# Designing a minibinder for a RapZ C-terminal domain-containing protein

The target is a RapZ C-terminal domain-containing protein from Actinomycetes.

Target sequence: MTTATVEITSFGYLHGEEPEARLKVDLRHHFRDPHVRPELRYLTAHDRAVRDAVMATGGIRDLVAAAAAVVEAFLAGPRQDEPVTLAVGCAGGRHRAASVAIFVFWIVSGDVEAAKEAGVEELAARFAERDLDVRLVHRDLDKDVVDR

Starting binder: MRRRRIYIENSDGHLIFLQDGPFARRYRELRDGASLEEYARMTPEQRRAYLEERKRKLREAFERYPER

Predicted complex (target, then binder):
């Protein structure tokens, strides 16, 4: 059985160079949330409160759906000898980029139960029957948060 | 038919495989923490206690898994 692979990387532009990937999403300008939430500073996208805040940002749901659709289109291509690679970046890599990467990861993994949290379970269902290996890399999510 | 490899890799290279098992279950339980609404209703003292608990759980969940 031959298995296609998807690799998703979240990162922060403040922590290093943009990773190499076939697909890239830069959240720095258009998805900067003007409503600062200082109470979330010490949480990461592993925490539901952060993911809730990111999904509430205007346009993020549509962006997640679009990113998953582009990944799906690449998986339909005639050559699958390399992974389909997606990199998602924001300034710090702990909240916006990591959350979007998690949402795409749930969809592409076909994890319908996880995807219900974000209201994207129908998208995840499209992938539930696929035989895919899926890797999520949080390049910068785990970096220390400085207490203020 | 082989088992799908579905996993998360953190910044130091440690892996969490999301197959069935106690480590995957522990990570899923971590994922089910307070919603934004629940967290927003906490006092600053409650948030500090919650953050300490989350840091502890995250360290436990992201400690070493054997490579395959």
């Amino acid at each position: 059985m031959t298995t296609a692979t998807v690799e998703i990387t979240s990162f922060g532009y403040l922590h290093g160079e943009e990773p190499e990937a076939r697909l890239k999403v830069d959240l720095r300008h258009h998805f900067r949330d003007p409503h600062v939430r200082p109470e979330l500073r010490y949480l990461t996208a592993h925490d539901r409160a952060v993911r809730d805040a990111v999904m509430a940002t205007g346009g993020i749901r549509d962006l997640v759906a679009a990113a998953a659709a582009v990944v799906e289109a690449f998986l339909a291509g005639p050559r699958q000898d390399e992974p389909v690679t997606l990199a998602v970046g924001c300034a710090g890599g702990r909240h916006r980029a990591a959350s979007v990467a998690i949402f795409v990861f749930w969809i592409v993994s076909g994890d319908v139960e996880a995807a219900k949290e974000a209201g994207v379970e129908e998208l995840a269902a499209r992938f539930a029957e696929r035989d895919l290996d899926v890797r999520l890399v949080h390049r910068d999510l785990d970096k220390d948060v400085v207490d203020r | 038919m082989r088992r799908r490899r579905i996993y998360i890799e953190n910044s130091d290279g440690h892996l969490i495989f999301l197959q069935d098992g106690p480590f995957a279950r522990r990570y899923r339980e971590l994922r089910d923490g307070a919603s934004l609404e629940e967290y927003a209703r906490m006092t600053p003292e409650q948030r500090r206690a919650y953050l300490e608990e989350r840091k502890r759980k995250l360290r436990e969940a992201f400690e070493r898994y054997p490579e395959r």

All structures and outcomes here are computed predictions, not measurements.

## 1. S35T

Q: The binder's loop residue S35 rests against target R48. What does threonine do here?

A: Predicted binding is improved, and this design becomes the running best. T35 still touches target R48, so the contacts offer no clear explanation.

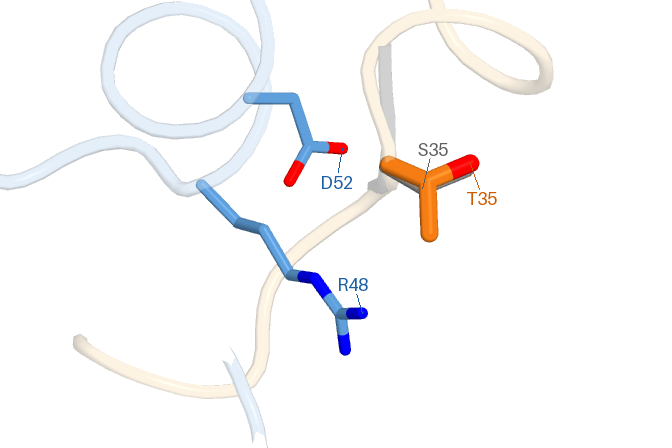
S35T beside target R48 and D52, with the old side chain gray, the new one orange and target residues blue. Each close-up shows one of several predicted models, with close polar atoms joined by dashes; the text counts only contacts that most of the models share.

## 2. G33S

Q: In the same binder loop, G33 only grazes target R48. What happens when it becomes serine?

A: Predicted affinity rises, and the replacement is kept. S33 forms a hydrogen bond to the backbone of target R48, which may help anchor the loop.

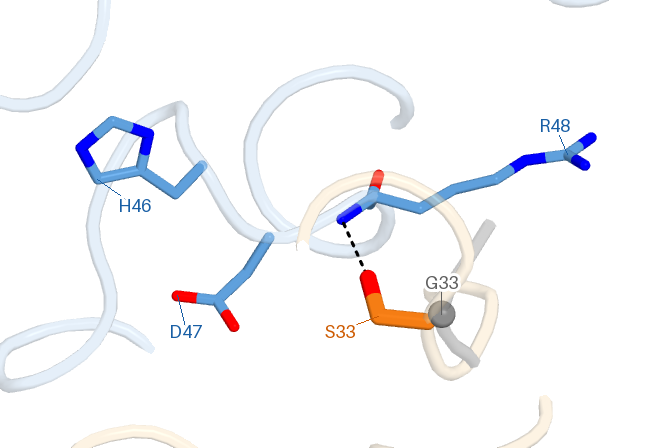
G33S with target H46, D47 and R48.

## 3. R5K+E9I+L51A

Q: On the binder's first strand, R5 contacts target D133 and V134, while E9 lies along L136 to H138 and forms a salt bridge with R135. Binder L51, in helix 3, touches target Y42. How does replacing all three fare?

A: The combination is computed to be favorable and becomes the running best. K5 and I9 preserve the backbone hydrogen bonds, and A51 still reaches target Y42. The salt bridge goes, but binder Y7 and Y27 gain hydrogen bonds to target R135 and H46, respectively. No single replacement can be credited.

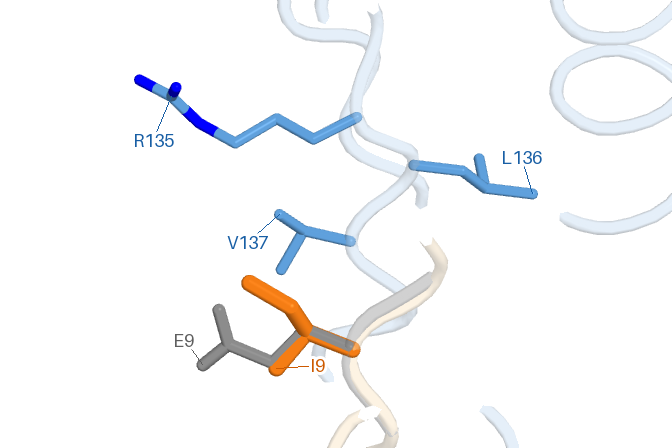
E9I with target R135, L136 and V137.

## 4. Y39F

Q: Binder Y39, in helix 2, sits against target E39, L40, L43 and A49 and hydrogen-bonds to the E39 backbone. What if it loses its hydroxyl?

A: Predicted binding is essentially unchanged, so Y39 stays. Phenylalanine gives up the hydrogen bond but keeps the same neighbors, suggesting that the ring matters more than the hydroxyl.

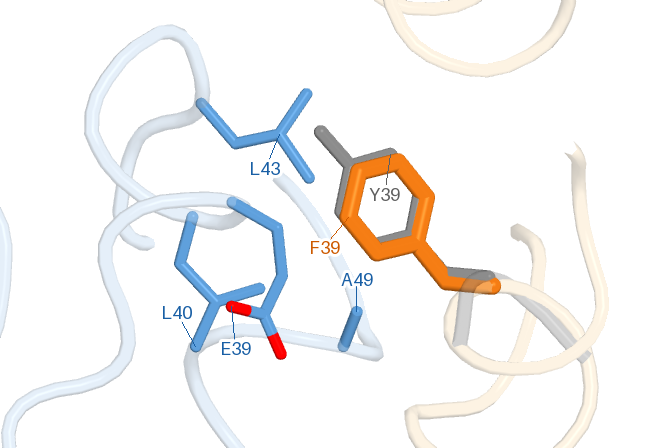
Y39F among target E39, L40, L43 and A49.

## 5. R54N

Q: From helix 3, binder R54 makes a salt bridge with target D47 and a hydrogen bond to the H46 backbone. How does asparagine compare?

A: The modelled interaction gets weaker, and R54 is retained. N54 trades both links for a hydrogen bond to target D47. This acidic site probably prefers the charge and reach of arginine.

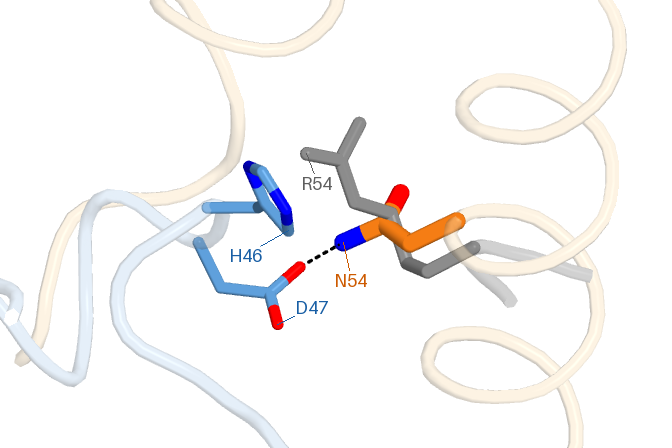
R54N with target H46 and D47.

## 6. I8K

Q: The binder's strand residue I8 nestles against target F105 and L136. What is the effect of lysine?

A: It is predicted to destabilize the complex and is not kept. K8 finds no lasting partner, the binder shifts, and its R2 loses salt bridges to target D131 and D133. A charge likely fits poorly against this hydrophobic patch.

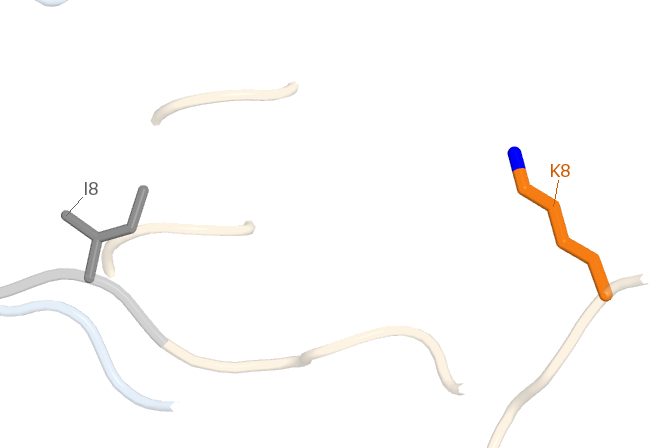
I8K, with the old binder laid onto the new pose and no target residue near enough to draw.

## 7. Y27R

Q: Binder Y27, in helix 1, both leans on target H46 and hydrogen-bonds to it. What follows from a change to arginine?

A: Predicted affinity falls, so Y27 remains. R27 leaves target H46 and merely brushes D111, while binder R31 loses its salt bridge to that aspartate. Tyrosine's ring and hydroxyl seem the better match for the histidine.

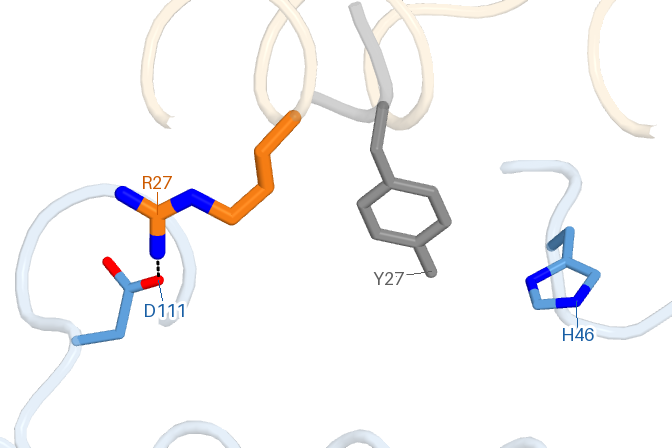
Y27R with target H46 and D111.

## 8. G21P+S33G+A51D

Q: In the binder's loops, G21 has no regular target partner and S33 bonds to the backbone of target R48. Binder A51 touches target Y42. What do these three replacements do together?

A: Predicted binding is greatly reduced, and the running best stands. The binder shifts, P21 stays unengaged, G33 lacks the hydrogen bond, and D51 only skims target E39, Y42 and L43. Proline's rigidity, the lost bond or a negative charge near target E39 could each contribute.

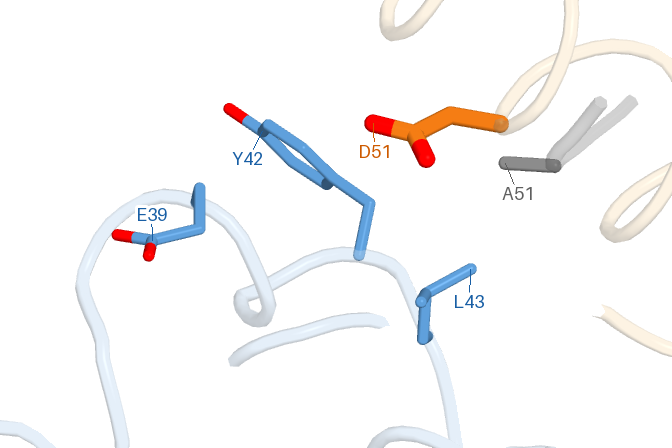
A51D with target E39, Y42 and L43.

## 9. T35M

Q: Binder T35 lies against target R48. How does methionine fare at this loop position?

A: The replacement is computed to be strongly unfavorable and is dropped. The binder can no longer be placed reliably, so there are no contacts to interpret. The loop may not accommodate a long, nonpolar side chain here.

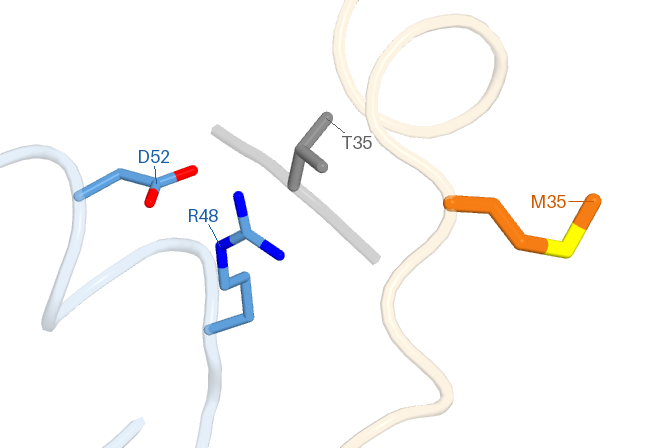
T35M laid onto the earlier design's pose, with target R48 and D52.

## 10. R47V

Q: In helix 3, binder R47 touches target E39. What does valine change?

A: Predicted affinity falls sharply, so R47 stays. V47 still meets target E39, but binder A34 and L36 lose their backbone hydrogen bonds to target A49 and D52, respectively. Valine is uncharged and less suited to helices, so it may disturb how this region sits on the target.

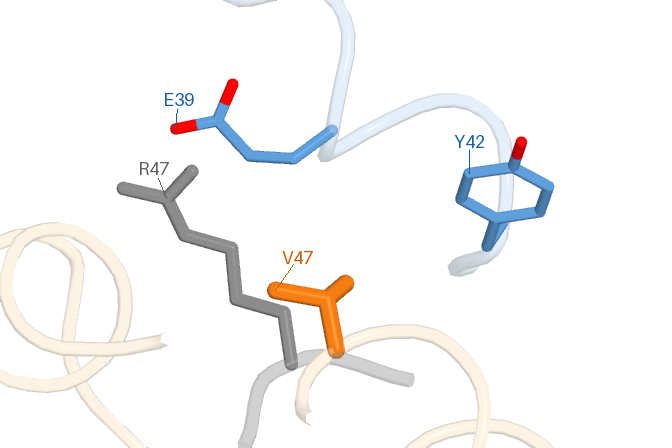
R47V with target E39 and Y42.

## 11. R26A

Q: Binder R26, in helix 1, makes no persistent contact with the target. What happens when it is trimmed to alanine?

A: The modelled interaction stays about as strong, and the running best keeps R26. A26 is likewise unengaged. Binder Y7 and Y27 lose their hydrogen bonds to target R135 and H46, which suggests those bonds add little.

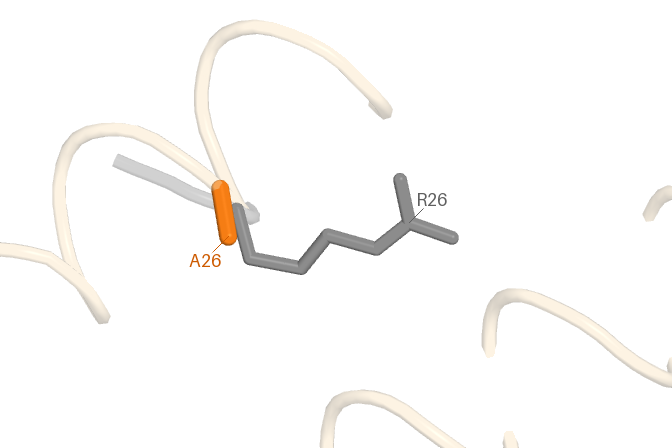
R26A, with no target residue near enough to draw.

## 12. I8R

Q: Binder I8 still contacts target F105 and L136 in the running best. How does arginine do in its place?

A: Predicted binding is reduced, and I8 is retained. As with lysine, the new residue has no stable contact, the binder moves and its R2 salt bridges disappear. Both results point to a preference for a nonpolar side chain.

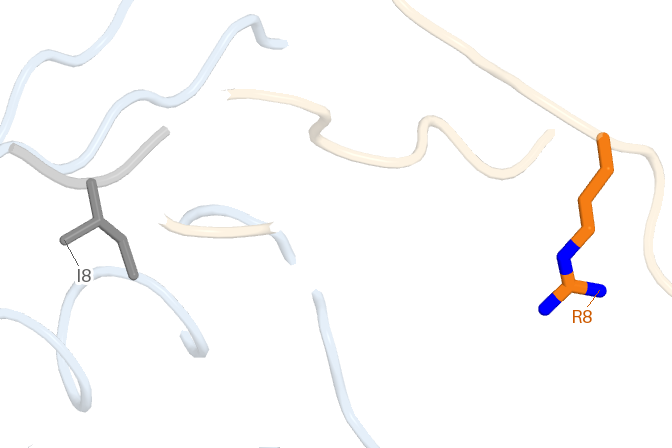
I8R, with the old binder laid onto the new pose and no target residue within drawing range.

## 13. K5H+S33A+L36K

Q: Binder K5 pairs with target D133 and V134, and binder S33 bonds to target R48. In helix 2, binder L36 sits among target R37, L40, A49, D52 and A53. What comes of changing all three?

A: The design is predicted to destabilize the complex severely and is set aside. H5 loses the strand contacts, and A33 cannot make serine's hydrogen bond. K36 keeps target A49, D52 and A53 but loses R37 and L40. Lysine may suit this partly hydrophobic site poorly, though its share of the loss is unknown.

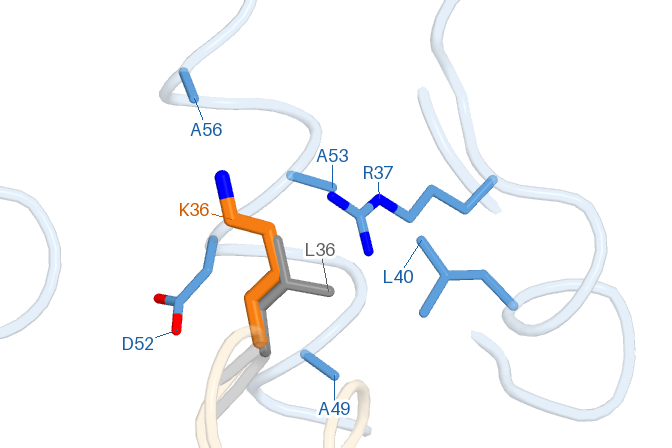
L36K among target R37, L40, A49, D52, A53 and A56.

## 14. T35S

Q: Binder T35 contacts target R48. What if it returns to the starting serine?

A: Predicted affinity holds roughly level, and T35 stays. S35 touches the same target arginine. Threonine's earlier advantage apparently depends on the rest of the sequence, and either small hydroxyl side chain now serves.

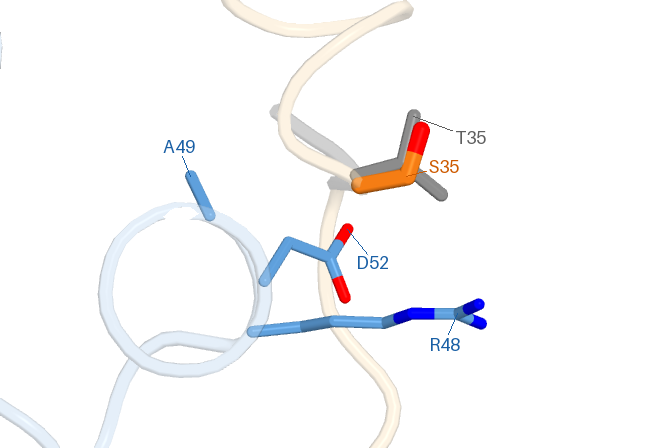
T35S with target R48, A49 and D52.

## 15. K5F+L36M+F62D

Q: Binder K5 runs beside target D133 and V134, binder L36 meets the site around target L40 and A53, and binder F62, in helix 3, touches target H46. How does this combination fare?

A: The modelled interaction gets much weaker, and none of the replacements is kept. No dependable arrangement of the complex emerges, so contacts cannot explain the loss or assign it to one position.

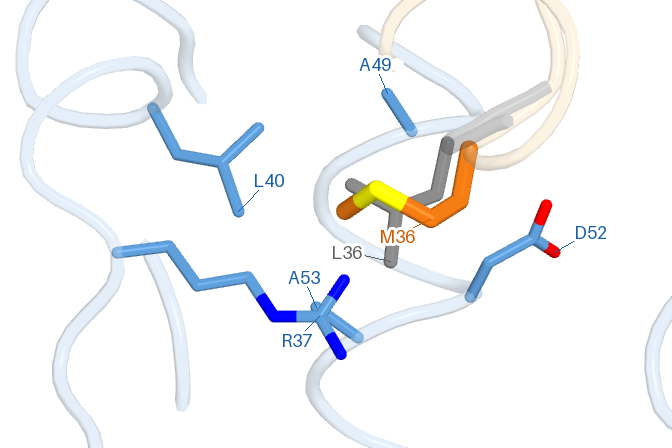
L36M with target R37, L40, A49, D52 and A53.

## 16. I9N

Q: Binder I9 rests on target V137 and shares backbone hydrogen bonds with L136 and H138. What does polar asparagine do here?

A: Predicted binding is about the same, so I9 remains. N9 keeps all these contacts, although neighboring I8 loses touch with target F105. Position 9 probably contributes mainly through its backbone.

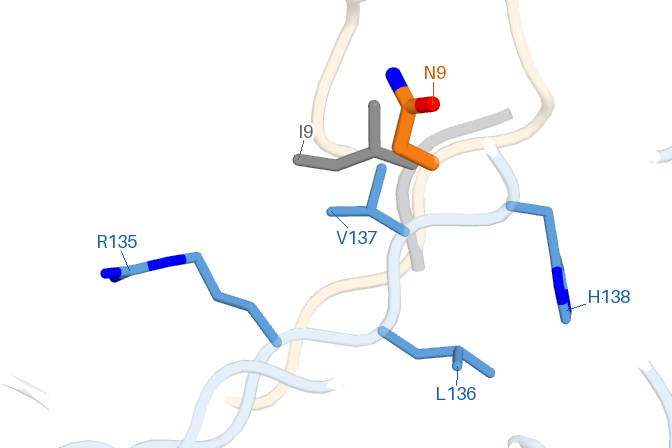
I9N with target R135, L136, V137 and H138.

## The best design

The best overall is design 3, which carries R5K+E9I+G33S+S35T+L51A relative to the start. Its predicted binding is greatly improved, and its interface is modelled with confidence.

Final binder: MRRRKIYIINSDGHLIFLQDGPFARRYRELRDSATLEEYARMTPEQRRAYAEERKRKLREAFERYPER

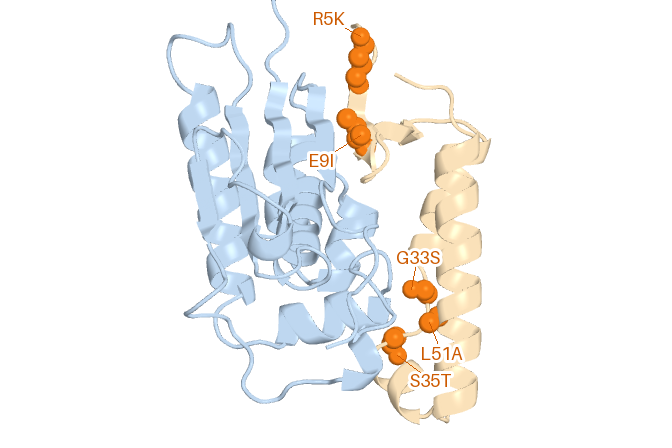
The final complex, with the target pale blue, the binder pale orange and side chains that differ from the start as orange spheres.

## What this target wants from a binder

The predictions favor a binder strand whose backbone pairs with target V134 to H138. Binder position 8 prefers hydrophobic isoleucine against target F105 and L136, whereas position 9 accepts isoleucine or asparagine.

They also favor a loop and helices that cover target E39 to A53. In the binder, this means serine at 33 to bond with the target R48 backbone, threonine or serine at 35, and an aromatic ring at 39. Tyrosine suits binder position 27 beside target H46, and arginine suits 47 and 54 beside target E39 and D47. Binder K5, L36, A51 and F62 are reasonable to keep, though they are only tested in combinations.

The predictions argue against a positive charge at binder position 8, arginine at 27, methionine at 35, and short neutral replacements like R47V and R54N.